Tuning a nanobody against Clostridium YjcQ

A protein surface that mixes charged, polar and greasy side chains poses a double problem: a binder has to cover the hydrocarbon without depriving the polar groups of hydrogen-bond partners. The largely helical site on YjcQ from Clostridium, approached here with a 126-residue nanobody, was such a surface. All structures and outcomes below are predictions from models, and none was checked by experiment.

Target sequence, possibly one domain of the protein: MGVSLLPLENDLLRLKILWELYQSLFNVCYYGEIQTQRYKIESDNISNVLAALYYLDNKGYINVRNTKEKDVLIIYIRSRGIDEIEDRWKRGNMLLFGSAYNNILVREVNNENSKD

Starting nanobody: QVQLVESGGGLVQAGGSLRLSCAVSGRTSEISRMGWFRQAPGKEREFVAGIGWLLGTSYVADSAKGRFTISRDNAKNSVYLQMDSLKPEDTALYYCAALLLGGPGNVRDPKDYSYWGQGTQVTVSS

The predicted pose of the binder on its target:
């Protein structure tokens, strides 16, 4: 088990995953390529990434399938995930799951300023 | 603030190979994607390849498909562009760029990228 994340950091991780998969819609030739996209999950934070993927899959926002290769998954965004991202854009709002995302962004800005 | 520093450019003969590197530092938690773009004299900056920061989904422009490969090293916060079978028309200034969370950007459009490196020159002689 990797380092435990705060609840707000889990929300941000889920948002990052959903955004990355949503943006994939604009980078492939057709939808079928999206449904067969293979990902090798390489992260110092792999257990938290996998937990976020599993959560989003259980929520119906994405689909996650194992492959024959260790640590290689097929991952794609489902219509419910697309709707969630686009609903946020339509409302001019980047809050995926309420206000938690804003609090995380404010924390990160403050941390970056202290390093400067 | 995100800092991007490219390296690995140079002079190479047609058919040769180069590997470009982009060292990423600063506030990386806001990065959604990294991209490589290039600009030849008198031309607009064009997309070469991109990679998702977290999941590693990679995309390569049609002009470079089968010849260029983009990859990411999570431990080193670095992004690489492996350029094989180089052609004189690949000659350009190559830029690394970061696209941040917070917008539905077109990942192939340079206007949607917030941070840019200084560029590294690639020159392919015939």
């Amino acid at each position: 088990m990797g380092v435990s994340l705060l609840p707000l950091e889990n929300d941000l991780l889920r948002l990052k995953i959903l955004w990355e998969l949503y943006q994939s819609l604009f980078n492939v030739c057709y939808y079928g390529e999206i449904q067969t996209q293979r990902y090798k999950i390489e992260s110092d934070n792999i257990s938290n990434v996998l937990a976020a993927l599993y959560y989003l899959d259980n929520k119906g926002y994405i689909n996650v399938r194992n492959t024959k290769e260790k640590d290689v998954l097929i991952i794609y965004i489902r219509s419910r995930g697309i709707d969630e991202i686009e609903d946020r854009w339509k409302r001019g709002n980047m809050l995926l799951f309420g206000s938690a995302y804003n609090n995380i962004l404010v924390r990160e800005v403050n941390n970056e300023n202290s390093k400067d | 603030q995100v800092q991007l520093v490219e390296s690995g450019g140079g002079l190479v003969q047609a058919g040769g190979s180069l590997r470009l590197s982009c060292a990423v530092s600063g506030r990386t938690s806001e990065i959604s994607r990294m991209g490589w773009f290039r600009q030849a004299p008198g031309k607009e900056r064009e997309f070469v390849a991109g990679i998702g920061w977290l999941l590693g989904t990679s995309y390569v422009a049609d002009s470079a498909k089968g010849r260029f490969t983009i990859s990411r090293d999570n431990a080193k916060n670095s992004v690489y562009l492996q350029m094989d079978s180089l052609k004189p028309e690949d000659t350009a200034l190559y830029y690394c760029a970061a696209l941040l969370l917070g917008g539905p950007g077109n990942v192939r459009d340079p206007k949607d990228y917030s941070y840019w490196g200084q560029g590294t020159q690639v020159t392919v002689s015939s």

Numbering ran sequentially along each chain, without an antibody scheme. Each step made substitutions in the template, the best nanobody up to that point. At the start, CDR1 lay against target Lys16 and Gln23, CDR2 surrounded target Glu20, and CDR3 reached target Trp19 and Asn27.

Step 1, Leu54Lys/Leu55Ile/Gly103Arg/Arg108Gln, ranked far lower, and no reliable binding position emerged. The two CDR2 leucines had covered a hydrophobic patch including target Leu13, Ile17 and Leu21. A charged lysine was plausibly a poor fit there, though no substitution was tested separately.

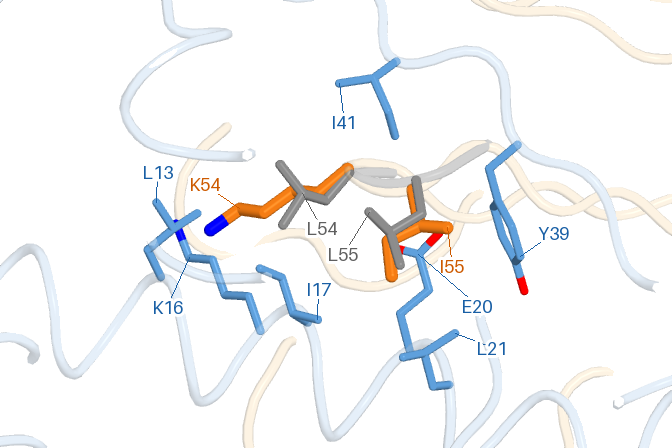
Leu55Ile and Leu54Lys, laid onto the earlier pose near target Ile17, Glu20 and Leu21, with old side chains gray, new ones orange and target residues blue. Dashes in these pictures mark polar contacts in a single prediction; a bond that most other predictions lack is treated as absent in the text.

With Ser32Ala/Gly52Tyr/Trp53Phe/Val107His in step 2, the modelled interface deteriorated, and the nanobody's placement became uncertain. Alanine could not keep the hydrogen bond from binder Ser32 to target Gln23, and a tyrosine replacing glycine may have crowded the CDR2 loop beside target Glu20.

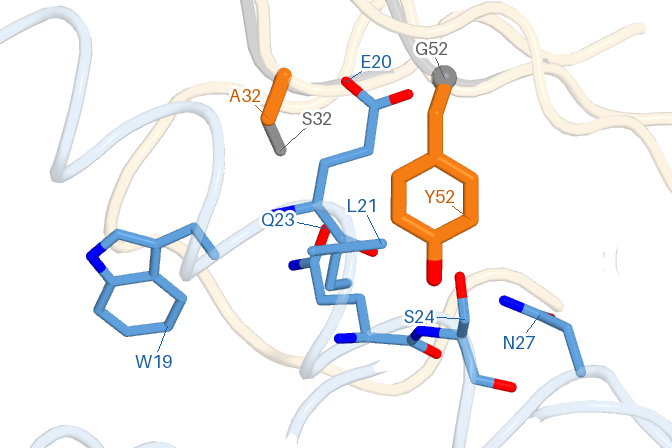
Gly52Tyr and Ser32Ala, laid onto the earlier pose near target Trp19, Glu20 and Gln23.

Step 3, Gly26Arg/Leu55Ile/Gly56Pro/Tyr59Phe, was predicted to be harmful and gave no dependable pose. The backbone of binder Gly56 had hydrogen-bonded to target Glu20, and proline has no amide hydrogen to donate. Phenylalanine also lacked the hydroxyl that had linked binder Tyr59 to target Ser24. Either loss could have contributed.

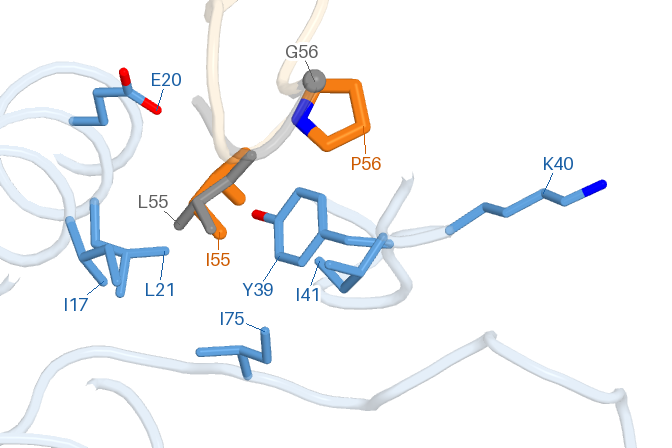
Leu55Ile and Gly56Pro near target Ile17, Glu20, Leu21 and Tyr39.

Arg27Leu/Arg33Gln/Thr57Phe/Val107Ser weakened the modelled interaction in step 4, leaving the complex poorly defined. In CDR2, Thr57 had both hydrogen-bonded to and rested against target Tyr39, a dual role that a bulky ring without a hydroxyl seemed unlikely to fill. Serine also offered less hydrocarbon than binder Val107 had laid against target Gln23 and Asn27.

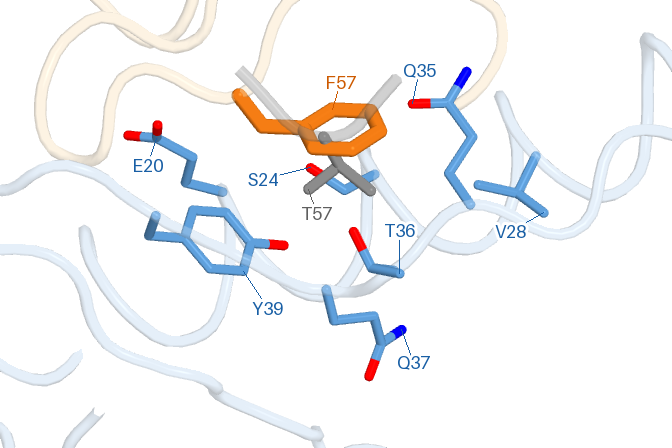
Thr57Phe near target Glu20, Ser24 and Tyr39.

In step 5, Trp53Asn/Leu55Met ranked far lower, with no trustworthy pose to inspect. Binder Trp53 had only grazed target Glu20 but may have supported the shape of CDR2. Flexible methionine may also have fitted less snugly than leucine among target Ile17, Leu21 and Tyr39.

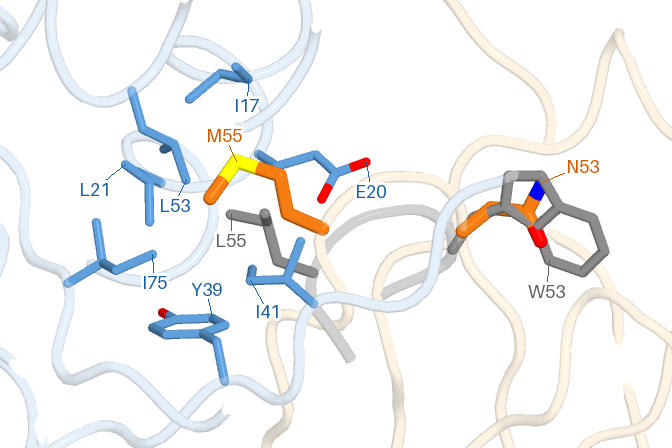
Leu55Met and Trp53Asn near target Ile17, Glu20, Leu21 and Tyr39.

The modelled interaction became much weaker with Ser29Pro/Arg33Lys in step 6, and no settled arrangement was found. In CDR1, Ser29 had hydrogen-bonded to target Glu108 and, through its backbone, to target Lys16, while Arg33 had bonded to target Gln23 and the Glu20 backbone. Proline might have distorted the loop, but its effect could not be separated from lysine's.

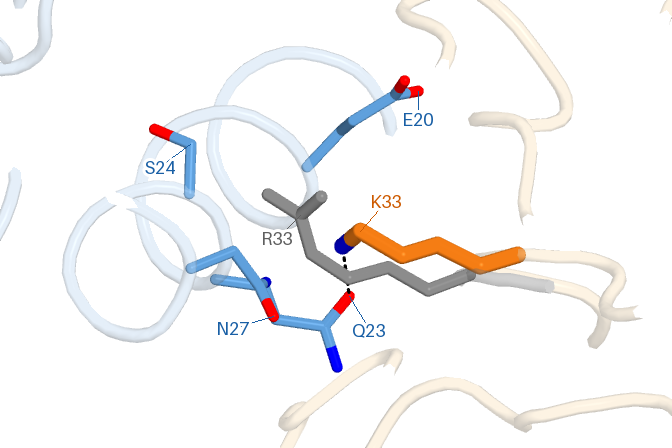
Arg33Lys near target Glu20, Gln23 and Ser24.

Step 7, Ser32Val, was predicted to be harmless but no help. This CDR1 position gave up its hydrogen bond to target Gln23 and instead leaned on target Lys16 and Trp19, apparently an even trade. The starting sequence remained the template.

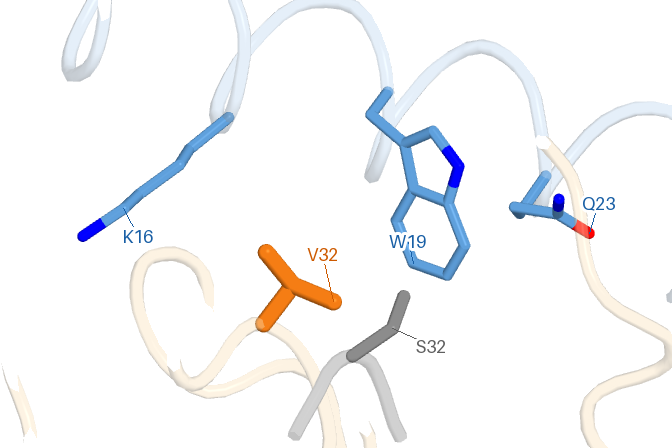
Ser32Val near target Lys16, Trp19 and Gln23.

Leu54Val strengthened the modelled interaction in step 8 and was carried forward. Valine kept leucine's contacts with target Leu13, Lys16 and Ile17 and its backbone bond to Glu20, while framework Asn74 lost a bond to the target Glu42 backbone. The contacts did not explain the gain; perhaps the shorter side chain sat with less strain.

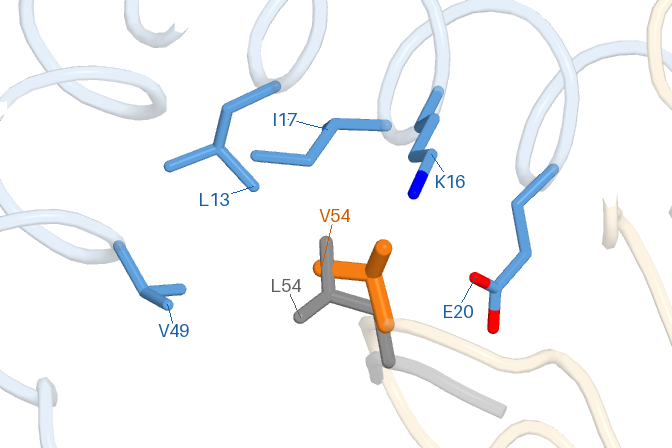
Leu54Val near target Leu13, Lys16, Ile17 and Glu20.

Step 9, Ser32Val/Gly105Val, ranked higher and became the template. Binder Val32 again abandoned the bond to target Gln23, this time lying against Trp19 and Glu20. Val105 in CDR3 only brushed target Trp19 and Gln23, much as glycine had brushed Gln23 and Asn27. The earlier neutral result for Ser32Val pointed toward Val105 or the combination, but the template had changed in between, so the credit remained uncertain.

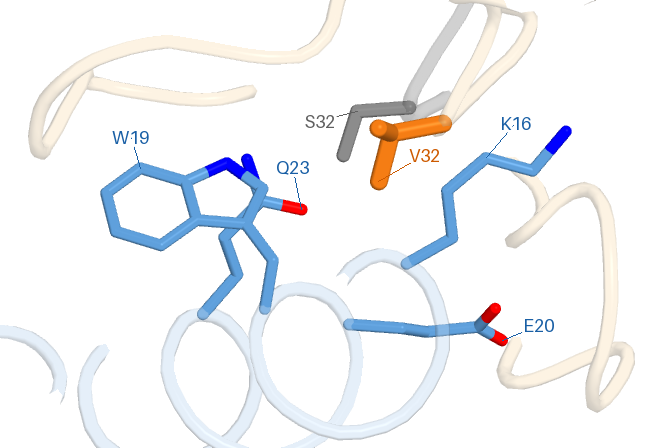
Ser32Val near target Lys16, Trp19, Glu20 and Gln23.

With Ser29Thr/Leu55Pro/Tyr59Asp/Leu101Ser in step 10, the modelled interface deteriorated sharply and the pose became unreliable. Leu101 in CDR3 had nestled against target Leu15, Lys16 and Trp19, a surface that small, polar serine would cover poorly. Proline at binder position 55 probably also cost the backbone bond to target Glu20.

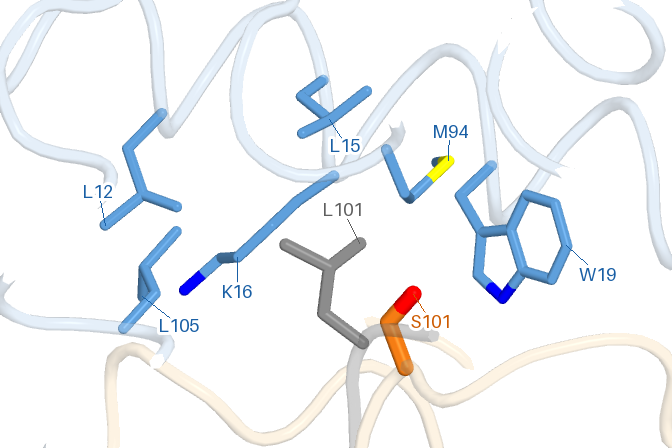
Leu101Ser, laid onto the earlier pose near target Leu15, Lys16 and Trp19.

Step 11, Leu55Phe, ranked far lower. The ring kept leucine's contacts and reached further, to target Ile41 and Leu53. However, neighboring binder Val54 came away from target Leu13 and Ile17, and binder Tyr59 from target Ser24. The larger side chain seemed to have pried CDR2 out of position, so its extra contacts came at its neighbors' expense.

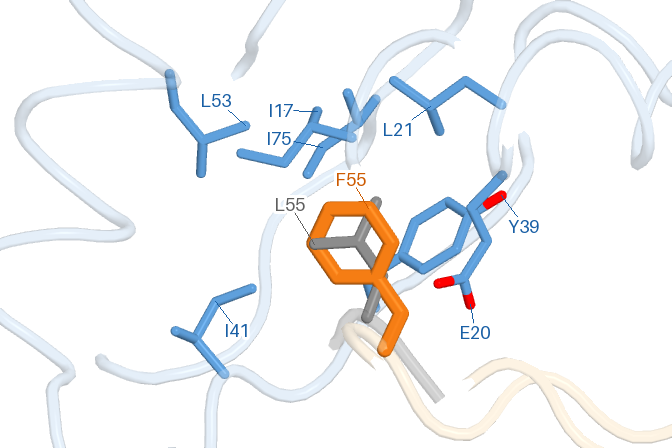
Leu55Phe near target Ile17, Leu21, Tyr39, Ile41 and Leu53.

Ser29Leu/Arg33Phe/Pro104Gly/Asn106Ser improved the modelled interface in step 12, and all four substitutions entered the template. The pose shifted. In CDR1, Leu29 kept the backbone bond to target Lys16, whereas Phe33 gave up arginine's bond to target Gln23. In CDR3, Gly104 formed a backbone bond to that glutamine in place of proline's contacts with target Trp19, Tyr22 and Trp89, and Ser106 merely skimmed target Asn27.

Elsewhere, binder Val105 settled onto target Trp19, binder Val32 met target Lys16, and framework Arg72 bonded to the target Glu42 backbone, although binder Tyr59 left target Ser24. A more flexible CDR3 may have allowed this reseating, but no single substitution could be credited.

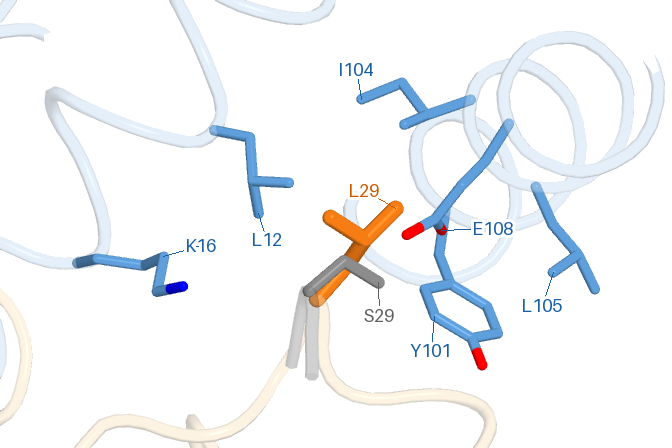
Ser29Leu near target Leu12, Lys16, Leu105 and Glu108.

Step 13, Leu99Gln/Arg108Tyr, left the ranking essentially unchanged and was not kept. In CDR3, Gln99 gained a hydrogen bond to target Gln23, and Tyr108 rested on target Asn27 while preserving arginine's bond to its backbone. Binder Thr57 lost its packing against target Tyr39, which may have offset these gains.

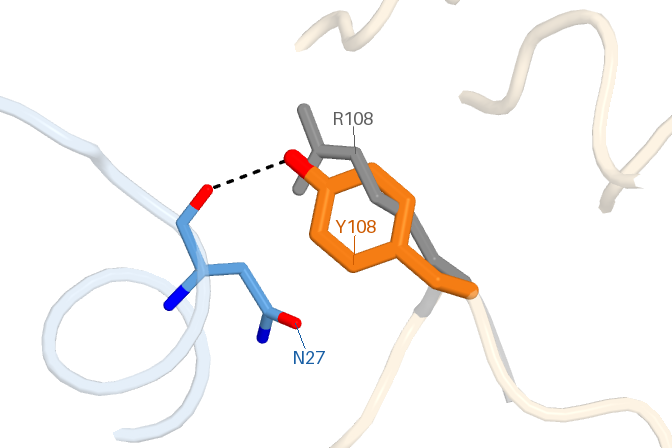
Arg108Tyr beside target Asn27.

In step 14, Arg27Leu/Val32Pro/Gly104Glu/Val107Asn was predicted to be harmful. Binder Leu27 found target Leu105, and Pro32 kept valine's contacts. But binder Glu104 moved against target Trp89 and lost the backbone bond to Gln23, while binder Asn107 lost valine's packing and backbone bond at target Asn27. Backbone bonds from binder Ile31 to target Lys16 and from binder Arg72 to target Glu42 also vanished. Together these losses probably outweighed the new contacts.

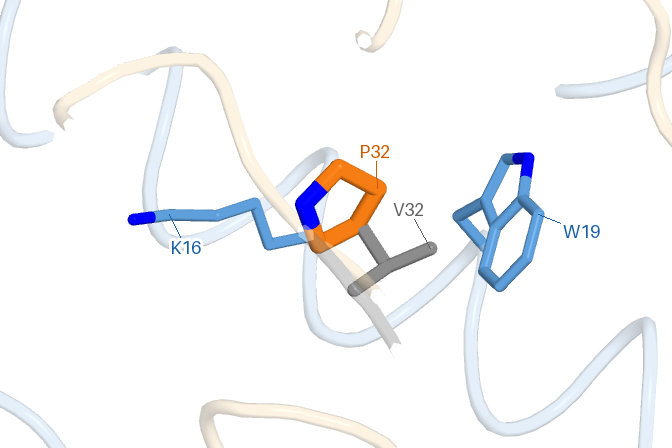
Val32Pro near target Lys16 and Trp19.

Arg27Gln/Thr28Ser made no clear difference to the modelled interaction in step 15, so the template stood. The old CDR1 residues had made little contact. Binder Gln27 now touched target Asn102 and Ser28 had no stable partner, suggesting a tolerant edge of the interface.

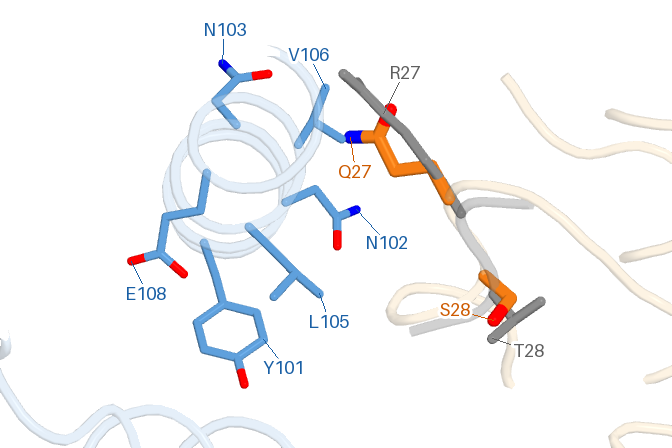
Arg27Gln and Thr28Ser near target Asn102, Leu105 and Glu108.

Step 16, Leu29Asp/Thr57Ser/Gly103Ser/Arg108Tyr, ranked about level with the template and was set aside. Binder Asp29 retained the backbone bond to target Lys16. Binder Ser57 kept threonine's bonds to target Glu20 but, lacking the methyl group, no longer touched Tyr39. Binder Tyr108 again lay on target Asn27, and Ser103 made no lasting contact. Gains and losses elsewhere appeared to cancel.

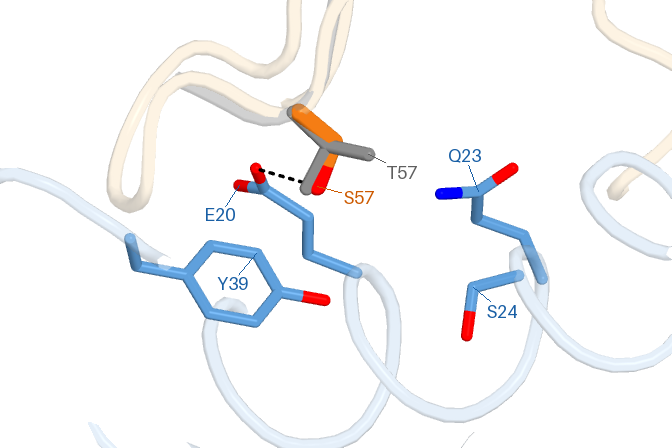
Thr57Ser near target Glu20, Gln23, Ser24 and Tyr39.

Ser58Thr, in step 17, was predicted to be neutral and was not adopted. Neither residue at this CDR2 position engaged the target consistently, so the added methyl group presumably had nothing to act on.

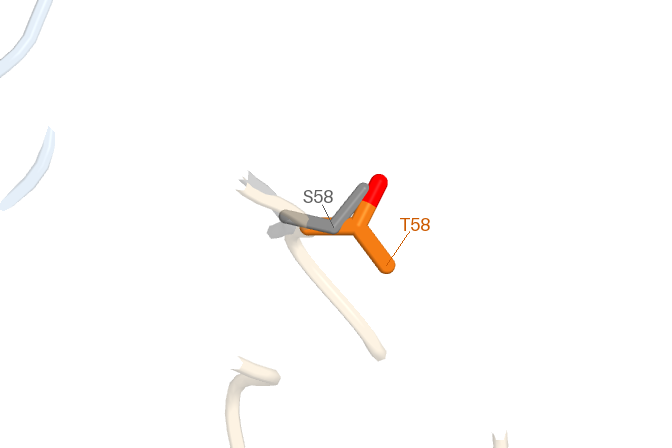
Ser58Thr, with no target residue close enough to be drawn.

The best design overall was the template from step 12, carrying Ser29Leu/Ser32Val/Arg33Phe/Leu54Val/Pro104Gly/Gly105Val/Asn106Ser. It ranked far higher than the starting nanobody, and its interface was predicted with confidence.

Final nanobody: QVQLVESGGGLVQAGGSLRLSCAVSGRTLEIVFMGWFRQAPGKEREFVAGIGWVLGTSYVADSAKGRFTISRDNAKNSVYLQMDSLKPEDTALYYCAALLLGGGVSVRDPKDYSYWGQGTQVTVSS

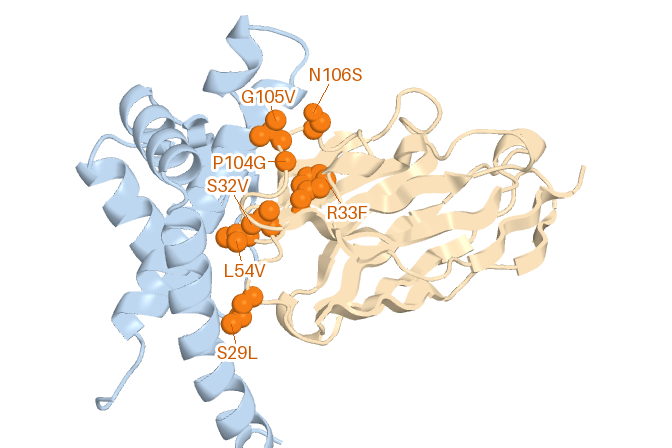
The whole final complex, with the target pale blue, the binder pale orange and side chains that differ from the start as orange spheres.

For this target, the predictions favored a CDR2 loop that surrounded target Glu20 with backbone hydrogen bonds from binder positions 54 to 57, helped by a small hydroxyl-bearing residue at 57. Beside it, they favored valine at 54 and leucine at 55 on the patch formed by target Leu13, Ile17, Leu21 and Tyr39. Aliphatic side chains at binder positions 32, 101 and 105 covered target Trp19 and its neighbors. Glycine at 104 and valine at 107 accompanied backbone bonds to target Gln23 and Asn27, and the CDR1 backbone held target Lys16.

The clearest thing to avoid was an aromatic ring at binder position 55, and every other variant lacking that leucine also ranked lower. On less direct evidence, the predictions disfavored charge at 54, proline within the Glu20-binding loop, and polar replacements at 101 or 107. Binder positions 27, 28 and 58 tolerated mild changes but offered no predicted gain.